The target was an SMI1/KNR4 family protein from Mucilaginibacter.

Target sequence: MENLVGLLSKYGFEPRSQPLALAILAAIPFELPEDYLFYLKNYETFEDFIVSEYVSLWTADELLETNEGFGITENLPNVFGIGGNGGGEFIGIEFLSNGTHRIILSDLVSLEEEYFIEIGKSFSDMLIRLDNGREWFE

Starting minibinder sequence: SRREIERENSKIFKEAEKIFPKHRGNAELRKLFKEFFKYIRMYKKSRDEEERRRYLRKIAEVAIEILELVNQ

Computed backbone of the complex, before any changes:
């Protein structure tokens, strides 16, 4: 968490002025990874460049609606979308059958596993990769 | 600055993304949105200003086609 807090501060993530409503968290049908959940509970949404990549994280109260609207809920039942890159791709948490997860980037129009690109082993790792100047497709 | 222009364009592209969910069941619009996003990605990767301007024109052209279909 200290490394995560440092990265969030470095890129100007805004701490929440009001606690996130428990009802919003209770409605999410996934057991969210600890680091993403920490971000979600303690920080406002974020939309800016992190070095080379534009990152637009979806607001907590719109997460379910947005996942349903793009068809992620229907077509990718083991994936929870959390943001986008402004170029027709979404950032998602993929929950794996062995009880672990990873962070993926994939196409918003064609919701198929063959298009998944791993962009982190966790939300924190994704931010570390970006902080190191790593681009999604390199 | 260039970074500020890139931020403004990215915000515009993100707002355009919000239109797609309403129409994702339309095969013709899905094809146009795939093309639209393809040009956005090419624009974002390009380092050449003339090439970037050409991609912006392509983005605008596809956006017009999308809007024409949405408004039918």

All structures and binding outcomes described here came from computation, and none was measured.

The first candidate carried the edit P21F and underperformed the starting design in silico. Binder Pro21, in the first helix, lay against target Gly69 and Phe70, and phenylalanine kept both contacts. Binder Phe20 gained a contact with target Leu108, but binder Arg24 lost its salt bridge to target Glu74, suggesting that the larger ring disturbed its neighbors. The starting design remained the parent sequence, to which further edits were applied.

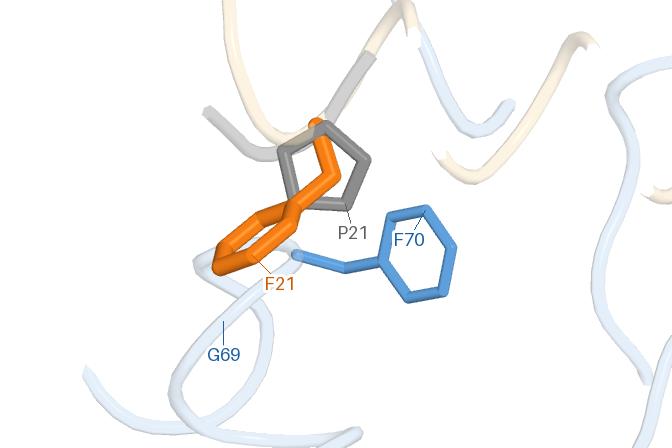
P21F, with the old side chain in gray, the new one in orange, and target Gly69 and Phe70 in blue. Here and below, any dashes link polar atoms that lie close in one sampled model; the text goes by what most predictions agree on, which may be fewer bonds.

P21Y, at the same position, gave a far poorer predicted binder than the parent sequence. Tyrosine also rested on target Gly69 and Phe70, and binder Arg24 again lost its salt bridge, this time settling against Gly69. The site appeared to suit compact proline better than either aromatic ring, although the contacts did not explain why tyrosine cost more.

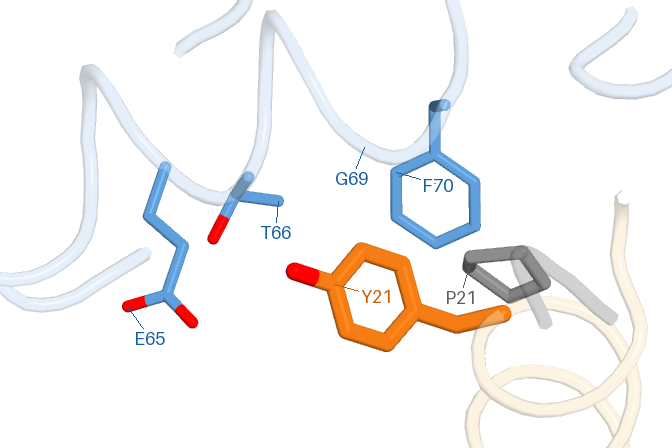
P21Y beside target Glu65, Thr66, Gly69 and Phe70.

The next candidate combined R7K and R30K and was less likely to bind, by the model. In the binder's first helix, Lys7 preserved arginine's salt bridge to target Asp48 and its packing against Asp48 and Phe49. In the second helix, Lys30 leaned on target Val109, which Arg30 had only grazed. With the charges conserved and no contact lost, the decline had no evident cause.

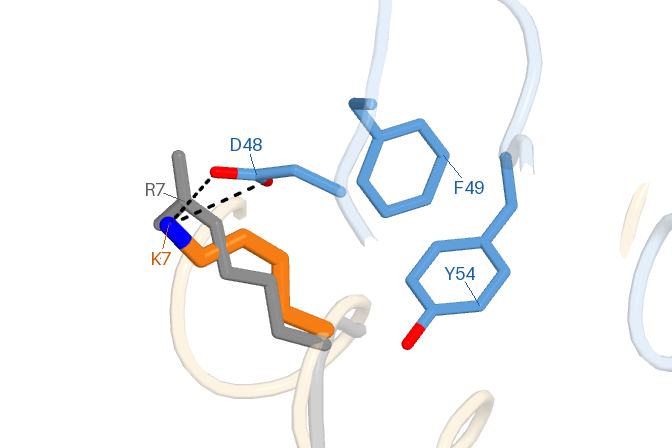
R7K with target Asp48, Phe49 and Tyr54.

With R24I, the binder underperformed the parent sequence by a wide margin in silico. From the loop after the first helix, binder Arg24 had made a hydrogen bond to the backbone of target Gly69, lain against Phe70 and paired with Glu74. The candidate could not be placed reliably on the target, plausibly because isoleucine has neither the reach nor the hydrogen-bond donors of arginine's side chain.

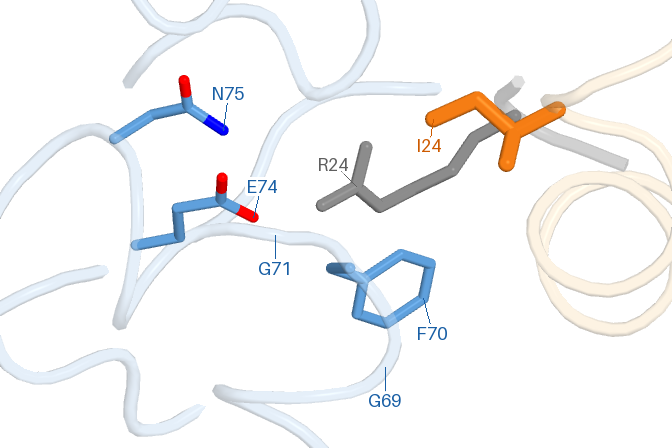
R24I near target Gly69, Phe70, Gly71, Glu74 and Asn75.

R30K was then tested alone and performed about as well as the parent sequence in silico. Binder Lys30 again made fuller contact with target Val109, without evident benefit, and the edit was not kept. This result pointed to R7K, alone or in combination, as the source of the earlier pair's decline. Arginine's broad, flat guanidinium group may suit target Asp48 and Phe49 better than lysine's amine.

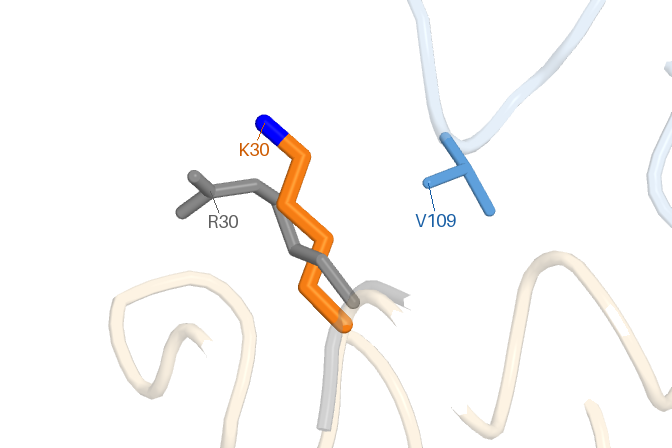
R30K next to target Val109.

Pairing R24I with I59V made the binder much less likely to bind, by the model. Binder Ile59, in the third helix, had no lasting contact with the target, and no dependable binding arrangement emerged for the candidate. R24I had already caused a large loss on its own, and shortening residue 59 did not offset it.

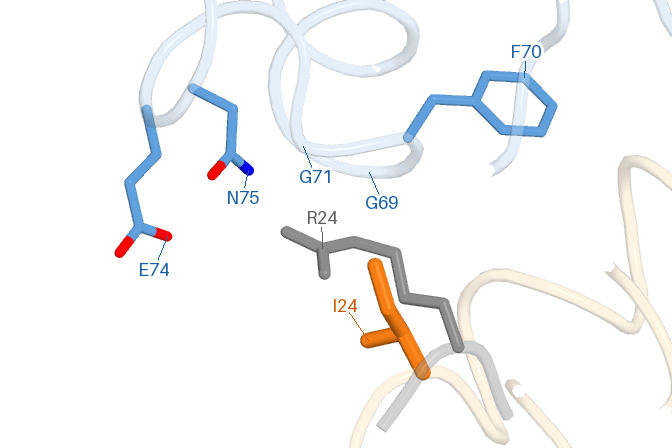
The R24I edit of this pair, with target Gly69, Phe70 and Glu74 among the residues drawn.

The F20L candidate was a much poorer predicted binder. Binder Phe20, in the first helix, had touched both Phe70 and Val109 of the target, part of a hydrophobic patch. Leucine is also nonpolar, yet the model found no convincing complex with it. Hydrophobicity alone therefore seemed insufficient at this position, and side-chain shape probably mattered.

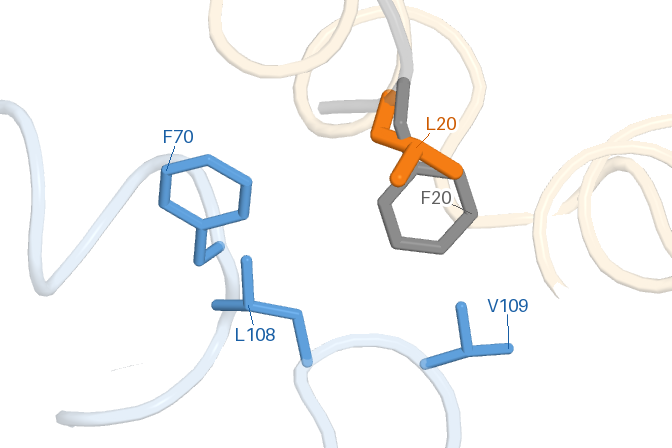
F20L overlaid on the parent sequence's pose, with target Phe70, Leu108 and Val109.

F20I left the binder about as likely to bind as the parent sequence, by the model. Binder Ile20 gave up target Phe70, kept Val109 and added Leu108. Binder Arg24 exchanged its original interactions for a hydrogen bond to the backbone of target Phe70, while binder Arg41 gained contact with target Phe137. The aromatic ring was thus dispensable, and the contrast with leucine suggested that branching close to the backbone fitted the patch. The edit was not adopted.

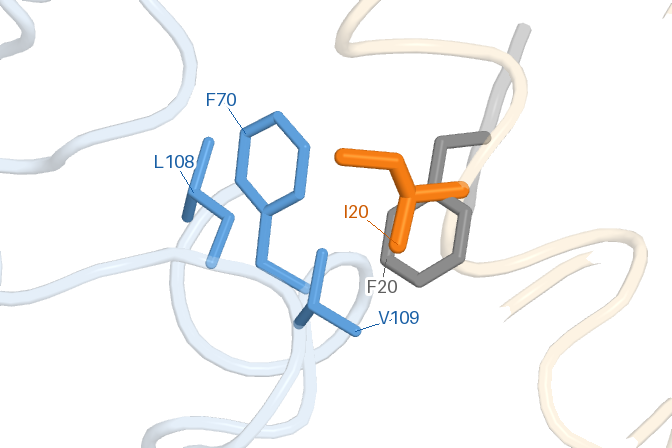
F20I with target Phe70, Leu108 and Val109.

A candidate bearing R24I and E65K underperformed severely in silico. E65K reversed a charge in the binder's third helix, at a position with no persistent target contact, and the modelled complex was too uncertain to interpret. As with the other candidates containing Ile24, removal of the loop arginine was the simplest explanation.

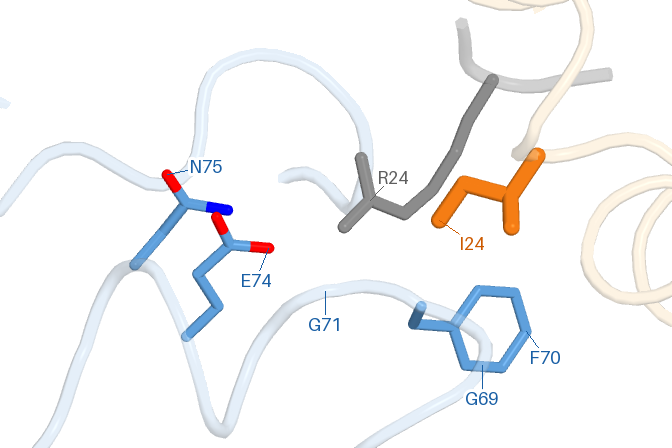
The R24I site of this candidate, near target Gly69, Phe70, Gly71, Glu74 and Asn75.

R3E and E6I together produced a far poorer predicted binder. Near the start of the first helix, binder Arg3 and Glu6 had both rested on target Phe49, and Arg3 had donated a hydrogen bond to the backbone of target Val51. The candidate had no well-defined placement. A glutamate side chain cannot normally donate that bond, and isoleucine may have fitted the ring poorly, but the two effects could not be separated.

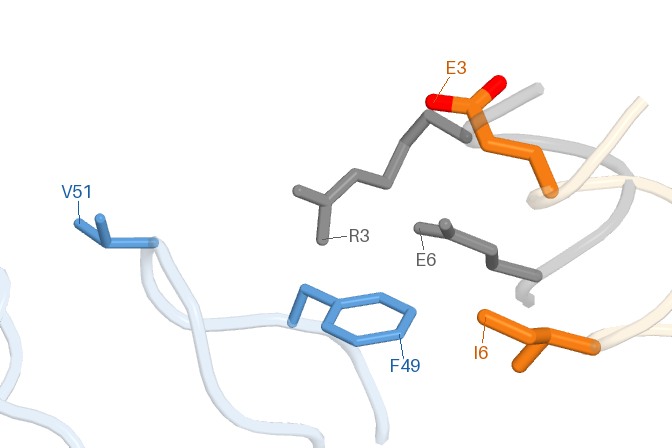
R3E and E6I superimposed on the parent sequence's pose, beside target Phe49 and Val51.

The combination of K44Q and K45G was much less likely to bind, by the model. Late in the second helix, binder Lys44 had formed a hydrogen bond with the backbone of target Asn85, while binder Lys45 had only brushed target Phe137. No trustworthy complex was obtained. The edits removed two positive charges and introduced glycine, which tends to destabilize helices, and either change could have contributed.

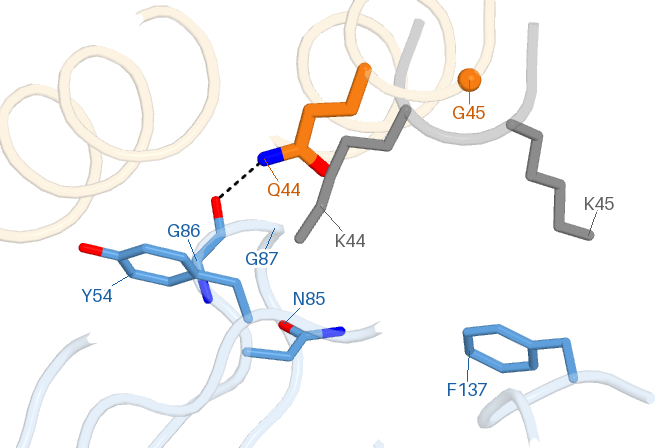
K44Q and K45G with target Tyr54, Asn85, Gly86, Gly87 and Phe137.

E17D greatly underperformed the parent sequence in silico. Binder Glu17 had extended from the first helix to a glycine-rich target loop, touching Gly86 and Gly88 and forming hydrogen bonds with the backbone of Gly87 and Gly88. Glycines leave their backbone amides accessible to a carboxylate. Aspartate carries the same charge but is one methylene shorter, so the model's inability to position this candidate suggested that reach was critical.

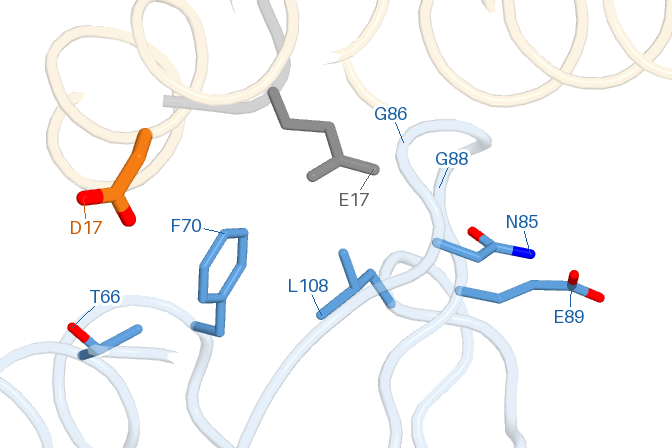
E17D laid onto the parent sequence's pose, with target residues including Phe70, Gly86, Gly88 and Leu108.

E6F was a far poorer predicted binder than the parent sequence. Binder Glu6 had lain against target Phe49, and although two aromatic rings can pack favorably, the model did not settle on a bound arrangement with phenylalanine. Both candidates with a hydrophobic residue here had fared badly, consistent with a preference for a flexible, polar side chain, though only E6F tested the position alone.

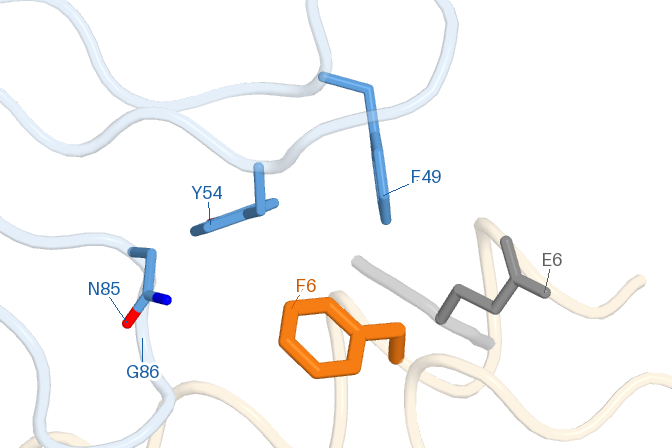
E6F near target Phe49, Tyr54, Asn85 and Gly86.

F20V outperformed the parent sequence in silico. Binder Val20 retained only the contact with target Val109, while binder Glu17 now reached target Phe70. Binder Arg24 gave up its bond to target Gly69, its packing on Phe70 and its salt bridge to Glu74, and instead formed hydrogen bonds with the backbone of Phe70 and Leu108. Valine branches at the beta carbon, as isoleucine does, and its smaller size may have let neighboring residues engage more closely. This candidate became the parent sequence.

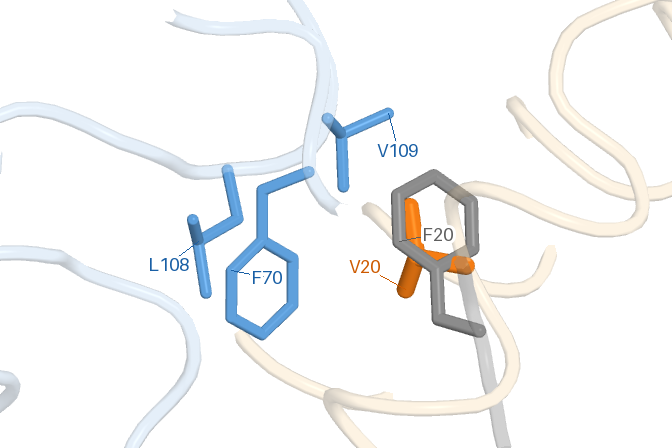
F20V with target Phe70, Leu108 and Val109.

Adding E51K to the new parent sequence gave an essentially equivalent predicted binder. Residue 51 lay in the binder's third helix and made no sustained target contact as either glutamate or lysine, which probably explained why the charge reversal mattered so little. The edit was not carried forward.

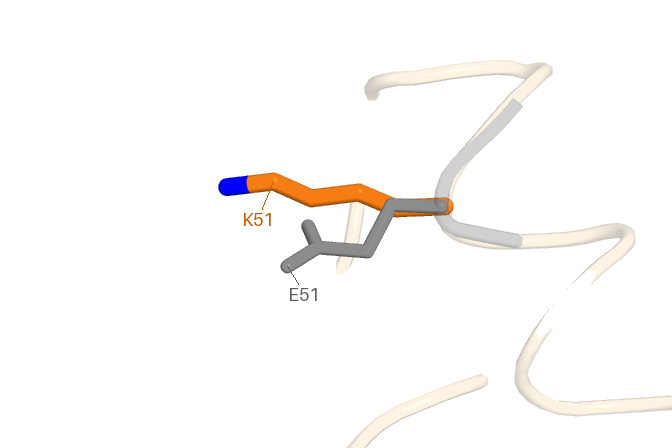
E51K, with no target residue near enough to be drawn.

With S10T, the binder was more likely to bind, by the model. Binder Ser10, in the first helix, had touched target Tyr54, and threonine kept that contact while also reaching target Gly86. Its extra methyl group probably filled a small gap between the tyrosine and the glycine-rich loop without sacrificing the hydroxyl. S10T joined F20V in the parent sequence.

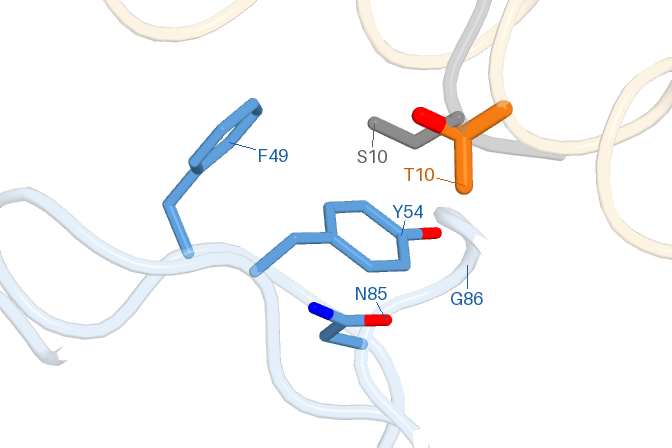
S10T among target Phe49, Tyr54, Asn85 and Gly86.

A candidate combining R30K and I40V, both in the second helix, was a better predicted binder than the parent sequence. Binder Arg30 by now lay against target Val109, and lysine did the same. Binder Val40 sat against target Gly87, which Ile40 had scarcely reached, while binder Lys44 lost its hydrogen bond to target Asn85. The smaller valine may have let the helix approach the loop. R30K had been neutral alone, but in a different parent sequence, and I40V was never isolated, so the gain could be assigned only to the pair. Both edits were kept.

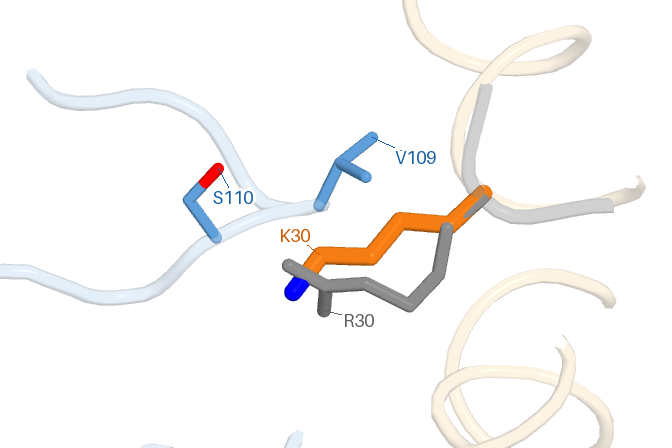
R30K beside target Val109 and Ser110.

The best design overall carried S10T, F20V, R30K and I40V. It far outperformed the starting design in silico, and its interface was predicted with confidence.

Final sequence: SRREIERENTKIFKEAEKIVPKHRGNAELKKLFKEFFKYVRMYKKSRDEEERRRYLRKIAEVAIEILELVNQ

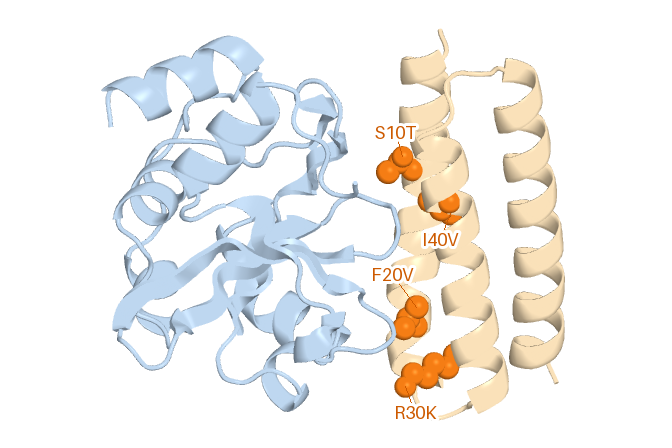
The whole final complex, with the target in pale blue, the binder in pale orange and the side chains that differ from the start as orange spheres.

Taken together, the predictions favored a binder that fitted closely around the target's glycine-rich loop and formed hydrogen bonds to exposed backbone. Binder position 17 needed the length of glutamate to engage target Gly87 and Gly88. Arginine suited position 24, where it ultimately bonded to the backbone of target Phe70, Leu108 and Val109, its original salt bridge having proved dispensable. Small beta-branched residues were favored at the close packing sites: binder Thr10 against target Tyr54 and Gly86, binder Val20 against target Val109 and, less certainly, binder Val40 against target Gly87.

Around this center, the favored arrangement placed binder Arg3, Glu6 and Arg7 against target Phe49, and paired binder Arg7, Lys14 and Arg41 with target Asp48, Glu47 and Glu89, respectively. Binder Lys30, Phe33, Lys34 and Phe37 surrounded target Val109 with aromatic rings and aliphatic chains. Positions 14, 33, 34, 37 and 41 were never edited, so their roles rested on modelled contacts alone.

The predictions disfavored shortening binder Glu17, replacing Arg24 with isoleucine, and placing leucine at position 20, phenylalanine at 6 or an aromatic ring at 21. They also went against R3E with E6I, K44Q with K45G and probably lysine at position 7, while edits to the third helix, away from the interface, showed no benefit.